The binder covers a stretch of β-sheet and the adjoining loops on a DUF3788 family protein from Bacteroidia. Tyrosines, isoleucines and a tryptophan make up much of this surface, with a charged, polar patch to one side. All structures and binding effects described here come from computation, and none has been measured in a laboratory.

Target sequence: MSKGFFTNKNSKPTDVEIIDIVGKTKDNLELLFRYLTDELRLKGELKFYGINYGWALRFNKSGKSVVSIYPHKDCLTVQIILNKSQTDFALSSGFDSKIVQTIKNTEPIHEGKWVYLTVDERTEISAIKKLVDIRIKIK

Starting design, a 71-residue minibinder: SLDLEFNYFAHQVPDLEDRGASAAEAARLLAEFERFLREHGSQIEPRELELNSRFVRSEIERVLEKFRAAQ

Co-folded model of the target and the binder:
Amino acid sequence: MSKGFFTNKNSKPTDVEIIDIVGKTKDNLELLFRYLTDELRLKGELKFYGINYGWALRFNKSGKSVVSIYPHKDCLTVQIILNKSQTDFALSSGFDSKIVQTIKNTEPIHEGKWVYLTVDERTEISAIKKLVDIRIKIK
Amino acid sequence: SLDLEFNYFAHQVPDLEDRGASAAEAARLLAEFERFLREHGSQIEPRELELNSRFVRSEIERVLEKFRAAQ
Repeated sequence: MSKGFFTNKNSKPTDVEIIDIVGKTKDNLELLFRYLTDELRLKGELKFYGINYGWALRFNKSGKSVVSIYPHKDCLTVQIILNKSQTDFALSSGFDSKIVQTIKNTEPIHEGKWVYLTVDERTEISAIKKLVDIRIKIK
Repeated sequence: SLDLEFNYFAHQVPDLEDRGASAAEAARLLAEFERFLREHGSQIEPRELELNSRFVRSEIERVLEKFRAAQ
């Protein structure tokens, strides 16, 4: 199963299509989007990452990915890269056991751990915001 | 995983473009990608290999040509 719902490189999804597919998760998407744009002043844009991943809303700072958000049916796949010190900091930050196990079970490649988290309408979005903060602030 | 390596390469393209990197950096990325395909391509499902390699290669080549024209 692909990380995102929209897997055709020639068919960039519209805002309406994204909202329709994420369904009940749209409020958490809105909260996360507002945090990234209004609080963190990052610009989002859709990028295609191949057929096994699909279209994602990419947020970057100075040409480095901060977070990529893949819309999916009734959920999001949220991708964050954590280097060694960011990983160590995250593991000491009191995240719930599911997030901790996902981080621990992710094997690093190249620059760090490419962590993929499923977010739905029940997810405490503050946990995602905290991971984004770690990605930006911890060196 | 080899699928995650495709994702790694796909991510490098917008990273290079956003920071205004050099043609030399883009050319090195293309060479690294071609090496990845030579070393691991037989381990990748043929349809996935065809579609993802064509996509990633064309994106790296687009950025490389853009940088050569500007630099």

Helix 1 of the binder makes most of the starting interface. Its Leu4, Tyr8 and His11 gather around the target's Trp114, while its Asp15 and Asp18 form salt bridges with the target's Arg58. From helix 3, the binder's Leu51 and Phe55 meet the region from Phe48 to Ile51 of the target. Every mutation is in the binder, and the starting design is the first running best.

Predicted affinity decreases sharply with leucine in place of Tyr8 and serine in place of Phe55. Tyr8 normally lies against the target's His110 and Trp114, and Phe55 against its Lys9, Phe48, Tyr49 and Gly50. The mutant cannot be placed reliably on the target. Removing an aromatic ring from each helix probably costs too much buried surface, though the blame cannot be divided.

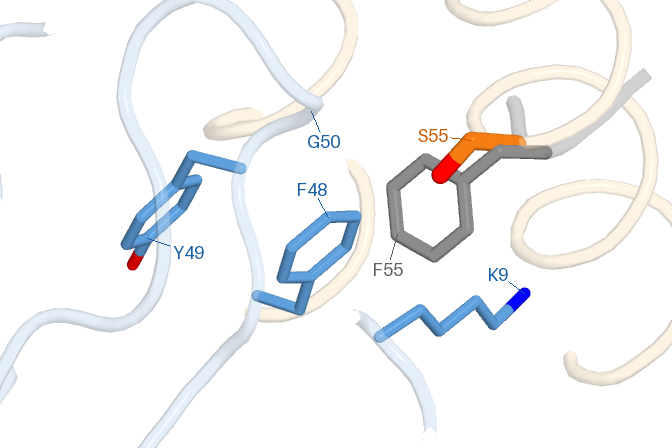
Serine in place of Phe55 near the target's Lys9, Phe48, Tyr49 and Gly50, with the old side chain gray, the new one orange and target residues blue. Only one of the repeated predictions is pictured each time, with dashes for its possible hydrogen bonds; the text follows the consensus of the predictions, so the two can differ.

Following substitution of valine in place of both Asn7 and Pro14, predicted binding is enhanced. Position 7 gives up a hydrogen bond to the target's Tyr116, keeps Tyr53 and gains Trp114, so a small nonpolar group plausibly suits these rings. Val14 touches the target's Lys47 and Arg58 as proline did, but restores a backbone NH that may steady the helix. The gain, which could come from either valine, arrives despite the binder's Asp3 losing its hydrogen bonds to the target. This mutant becomes the running best.

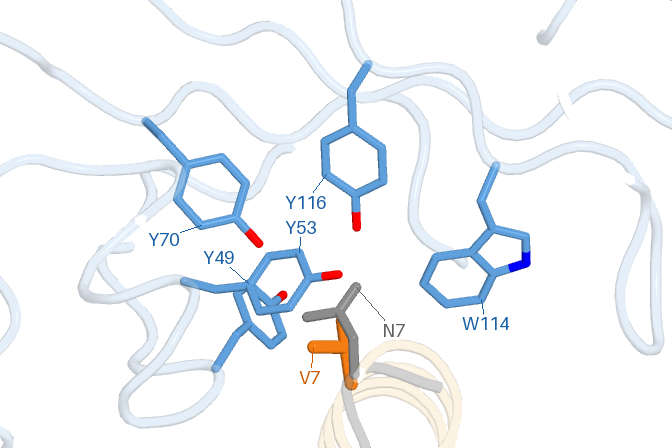
Valine in place of Asn7, with the target's Tyr49, Tyr53, Trp114 and Tyr116.

The mutant with asparagine in place of Asp3 and leucine in place of Phe55 looks like a step backward in predicted binding. Position 3 only grazes the target either way. Leu55 still reaches the target's Lys9 and Phe48 but loses Tyr49 and Gly50, suggesting that a nonpolar side chain here also needs the breadth of a ring.

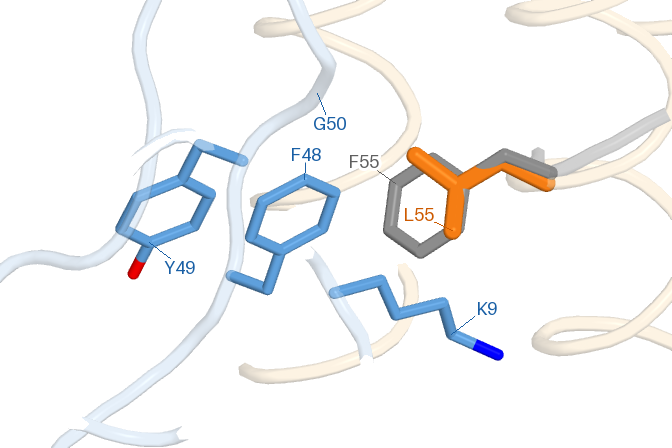
Leucine in place of Phe55, with the target's Lys9, Phe48, Tyr49 and Gly50.

For phenylalanine in place of Leu4 and lysine in place of Tyr8, the predicted call is much worse. Phe4 keeps the target's Ile109 and Trp114 but misses Tyr116. Lys8 trades the target's His110 for Ile109, and the binder's Glu5 also loses its hold on His110. A flexible, charged chain is probably a poor substitute for a ring in this largely nonpolar spot.

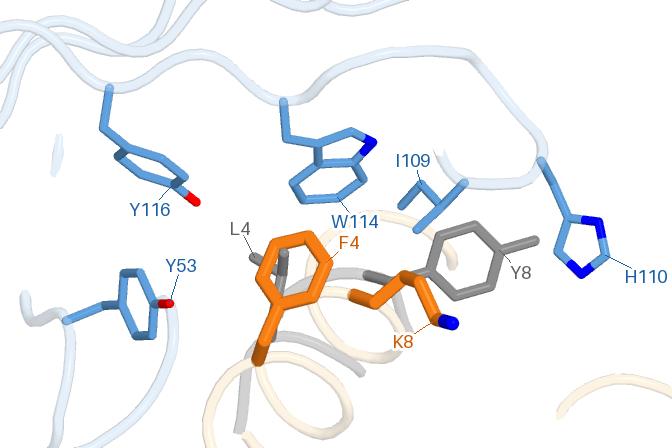
Phenylalanine in place of Leu4 and lysine in place of Tyr8, near the target's Ile109, His110, Trp114 and Tyr116.

Isoleucine in place of Val14 and tyrosine in place of Asp18 leave the design a stronger predicted binder. The longer Ile14 adds the target's Tyr49 to its contacts. Asp18 had a salt bridge to the target's Arg58, but also sat near the like charge of Glu45. Tyr18 gives up the bridge, hydrogen-bonds to Glu45 and rests against Lys47 and Asn60, which likely turns a repulsion into an attraction. Elsewhere, the binder's Leu4, Val7 and His11 gain the target's Tyr53, Tyr49 and Arg58, respectively. Both mutations are carried forward as the running best.

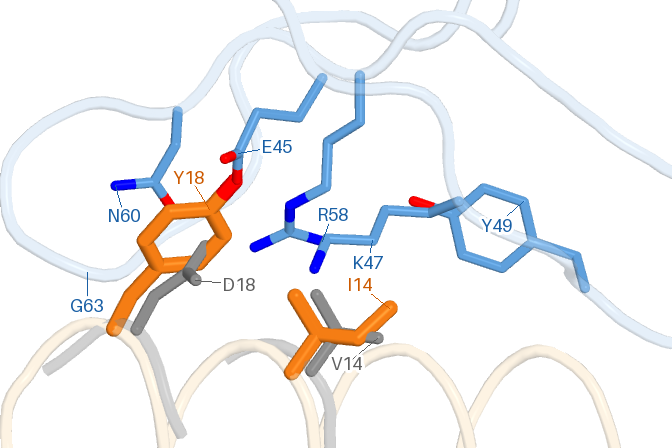
Tyrosine in place of Asp18 and isoleucine in place of Val14, with the target's Glu45, Lys47, Tyr49, Arg58 and Asn60.

Under arginine in place of both Asp3 and Glu5, predicted affinity goes down steeply. No dependable binding geometry emerges. Asp3 was marginal, but Glu5 hydrogen-bonded to the target's His110. Reversing both charges may also be unwelcome on a surface that already bears lysines and arginine.

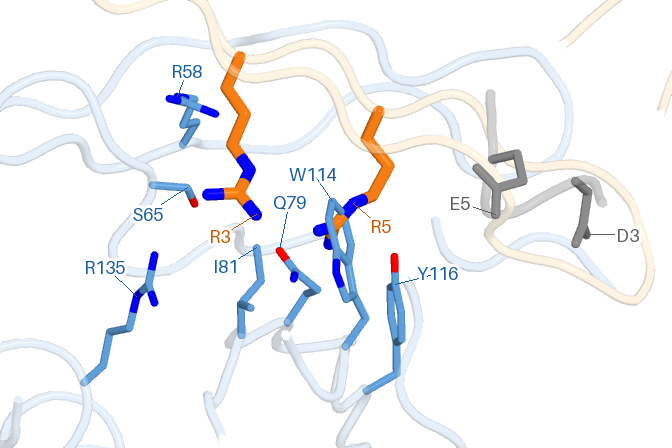
Arginine in place of Asp3 and Glu5, overlaid on the earlier pose, with target residues including Arg58, Gln79, Trp114 and Tyr116.

With glycine in place of Ala10 and phenylalanine in place of Tyr18, modelled affinity decreases greatly relative to the running best. The binder's position becomes uncertain. Phenylalanine lacks the hydroxyl that bonded to the target's Glu45, and although Ala10 made little contact, glycine tends to loosen a helix. Either could be responsible.

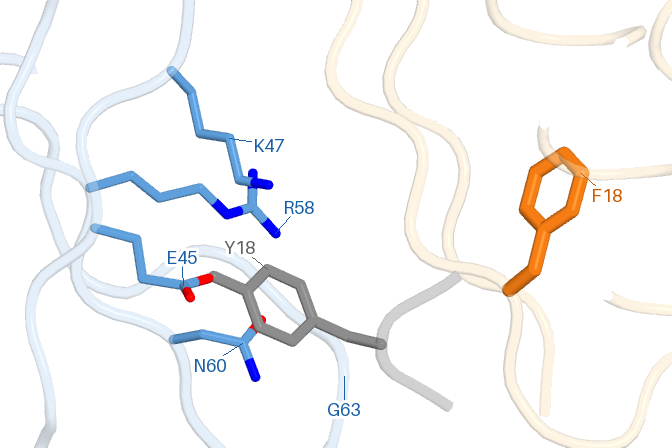
Phenylalanine in place of Tyr18, overlaid on the earlier pose, with the target's Glu45, Lys47, Arg58 and Asn60.

Following the introduction of lysine in place of Arg47 and methionine in place of Leu51, predicted binding is greatly reduced. The binder settles in a different orientation. Arg47 only brushed the target's Ile51, and Lys47 finds no lasting partner. Leu51 sat against that isoleucine, whereas Met51 just skims the target's His110. Branched leucine may help locate helix 3, but the contacts do not explain why such mild changes move the binder.

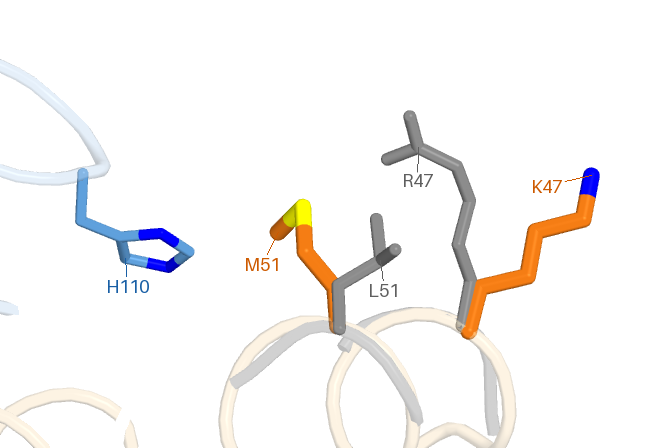
Methionine in place of Leu51 and lysine in place of Arg47, with the old binder overlaid on the new pose and the target's His110 drawn.

The mutant carrying tyrosine in place of Leu4 and aspartate in place of Arg19 looks like a long step backward in the predictions. Leu4 nestles among the target's Tyr53, Ile109, Trp114 and Tyr116, while Tyr4 retains only Ile109. Position 19 stays at the fringe, so the likelier cause is a ring that fits leucine's niche poorly.

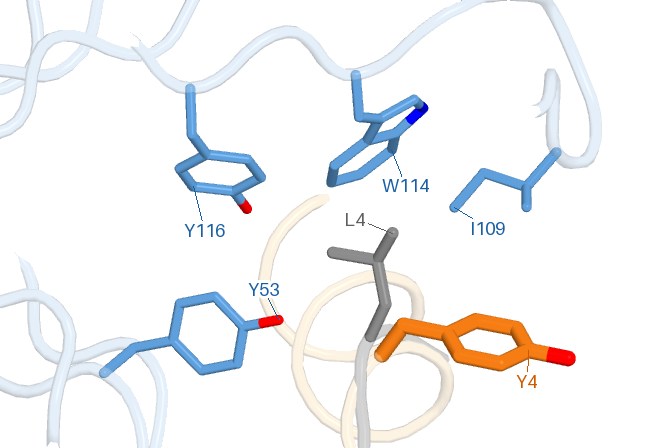
Tyrosine in place of Leu4, with the target's Tyr53, Ile109, Trp114 and Tyr116.

For methionine in place of Val7 and tyrosine in place of Asp15, the computed call is far worse. Met7 meets the same target rings as valine, but the binder's Leu4 loses Tyr53, Ile109 and Trp114, perhaps displaced by its longer neighbor. Tyr15 lies against the target's Gly63 and Lys64 and forfeits the salt bridge to Arg58.

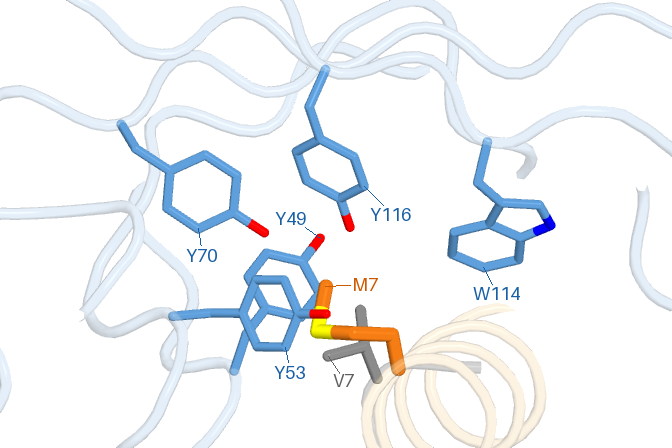
Methionine in place of Val7, with the target's Tyr49, Tyr53, Trp114 and Tyr116.

Isoleucine in place of Tyr8 and aspartate in place of Glu48 leave the design a weaker predicted binder. Ile8 keeps the target's His110 and Trp114 and adds Ile109, and Asp48 gains a hydrogen bond to the target's Asn52. The only contact lost is between the binder's Val7 and the target's Trp114, so the contacts explain little. A flat ring may simply fit position 8 more closely.

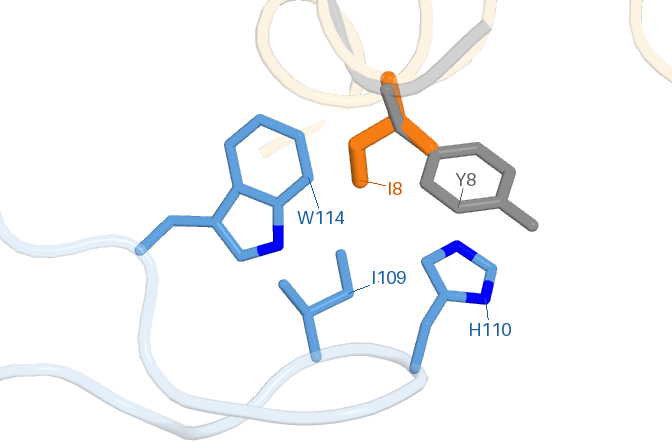
Isoleucine in place of Tyr8, with the target's Ile109, His110 and Trp114.

Under leucine in place of Ile14 and glutamate in place of Asp15, expected affinity goes down heavily. The mutant has no well-defined placement. Both mutations preserve chemistry while altering branching or length, which hints that the fit around the target's Arg58, a partner of both original residues, depends on exact shape.

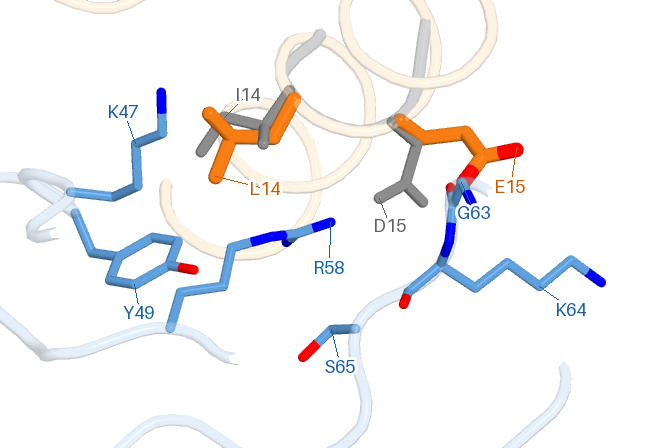
Glutamate in place of Asp15 and leucine in place of Ile14, overlaid on the earlier pose, with the target's Lys47, Tyr49, Arg58 and Gly63.

Predicted affinity decreases markedly with phenylalanine in place of Leu4 and tyrosine in place of Val7. Tyr7 keeps valine's partners and adds a hydrogen bond to the target's Gln79, but Phe4 loses Tyr53 and Tyr116. The binder's His11 and Asn52 also lose their hydrogen bonds to the target's Arg58 and Ile51 backbone, as though the added bulk shifts the whole interface.

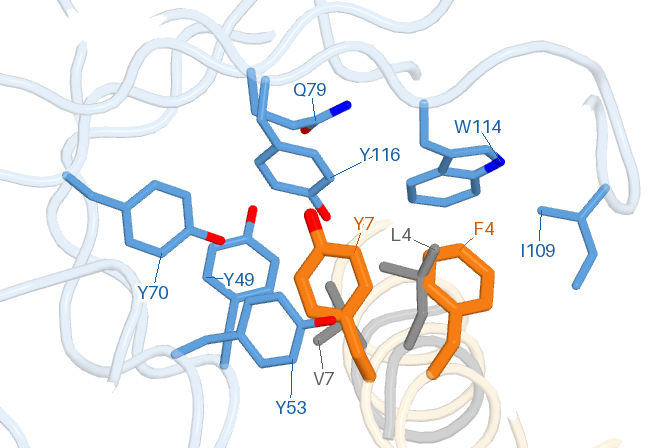
Tyrosine in place of Val7 and phenylalanine in place of Leu4, with target residues including Tyr53, Gln79, Trp114 and Tyr116.

Following a change to alanine in place of Arg19 and glutamine in place of Phe55, modelled binding is reduced. Arg19 had little contact to lose, although the neighboring Tyr18 now sits less closely against the target's Glu45. Like leucine before it, Gln55 keeps the target's Lys9 and Phe48 but loses Tyr49 and Gly50, again pointing to the value of the ring.

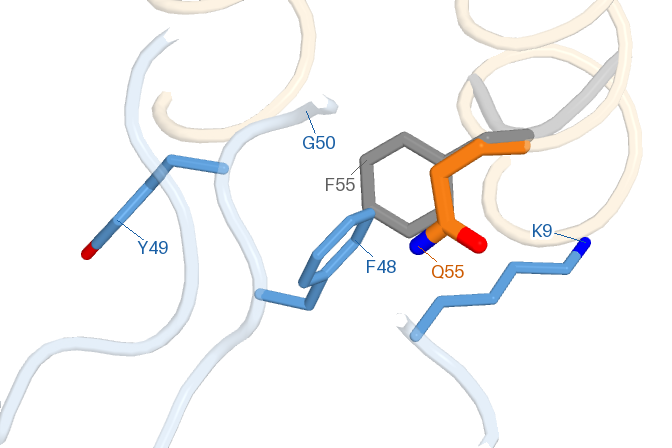
Glutamine in place of Phe55, with the target's Lys9, Phe48, Tyr49 and Gly50.

The mutant with proline in place of Glu5 and phenylalanine in place of Leu51 looks like a setback for predicted binding. Phe51 still meets the target's Ile51 and gains no new partner. Pro5 abandons the target's His110, and the binder's Leu4 slips off Tyr53 and Tyr116, possibly because proline disturbs the start of the helix.

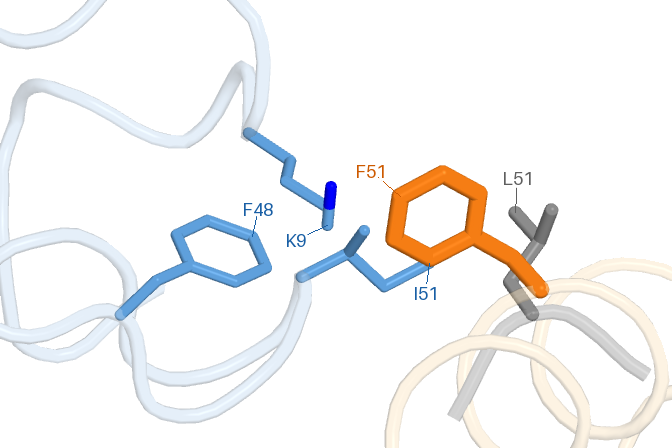
Phenylalanine in place of Leu51, with the target's Lys9, Phe48 and Ile51.

For leucine in place of Glu5 and valine in place of Ile14, the predicted call is worse. Leu5 cannot hydrogen-bond to the target's His110 and hardly reaches it. Val14 loses the target's Tyr49, as does the binder's Val7. This fits a benefit from isoleucine's extra carbon, without isolating it.

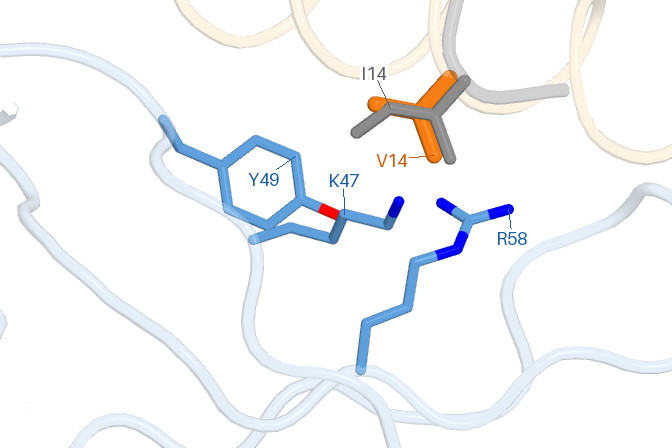
Valine in place of Ile14, with the target's Lys47, Tyr49 and Arg58.

Valine in place of Leu4 and isoleucine in place of Arg47 leave the design a much weaker predicted binder. Position 47 gives up only a glancing contact, but Val4 loses the target's Tyr53, Trp114 and Tyr116, keeping just Ile109. Since larger rings also lose contacts here, leucine's particular size and shape seem to matter.

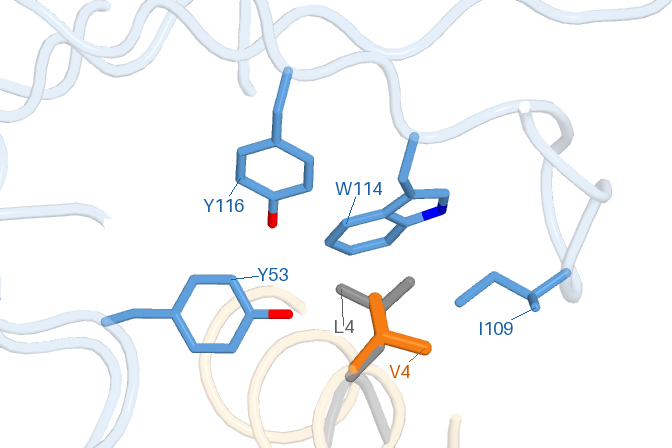
Valine in place of Leu4, with the target's Tyr53, Ile109, Trp114 and Tyr116.

The best design overall has valine in place of Asn7, isoleucine in place of Pro14 and tyrosine in place of Asp18. It is predicted to bind better than the starting design, with a confidently modelled interface.

Final design: SLDLEFVYFAHQVIDLEYRGASAAEAARLLAEFERFLREHGSQIEPRELELNSRFVRSEIERVLEKFRAAQ

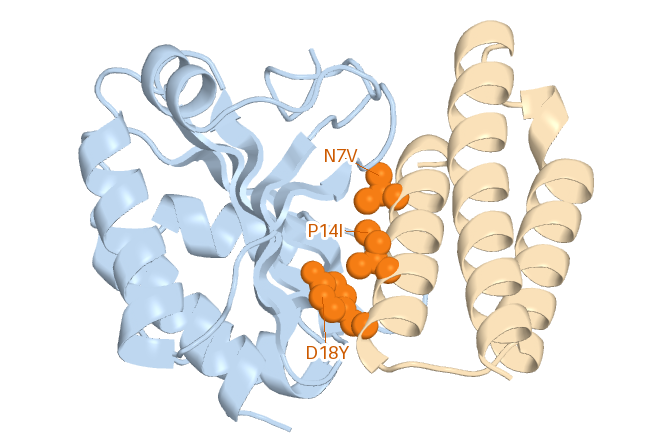
The final complex, with the target pale blue, the binder pale orange and side chains that differ from the start as orange spheres.

Because mutations come in pairs, preferences at single positions are inferences. Around the target's Tyr53, Trp114 and Tyr116, the predictions favor closely fitted nonpolar side chains: leucine at binder position 4 and valine at 7, with tyrosine at 8 and glutamate at 5 holding the target's His110. Toward the charged patch, they favor isoleucine at 14 against the target's Tyr49, aspartate at 15 for Arg58, and tyrosine at 18 as a neutral hydrogen-bond donor to Glu45. On helix 3, they favor leucine at 51 beside the target's Ile51, and phenylalanine at 55 spanning Lys9 and Phe48 to Gly50. The binder's His11 and Asn52 also supply hydrogen bonds but are untested.

The predictions argue against resizing position 4, adding bulk at 7, removing the rings at 8 and 55, or giving up the acids at 5 and 15. Glycine or proline in helix 1 is also suspect, and even conservative swaps at 14, 15 and 51 call for caution.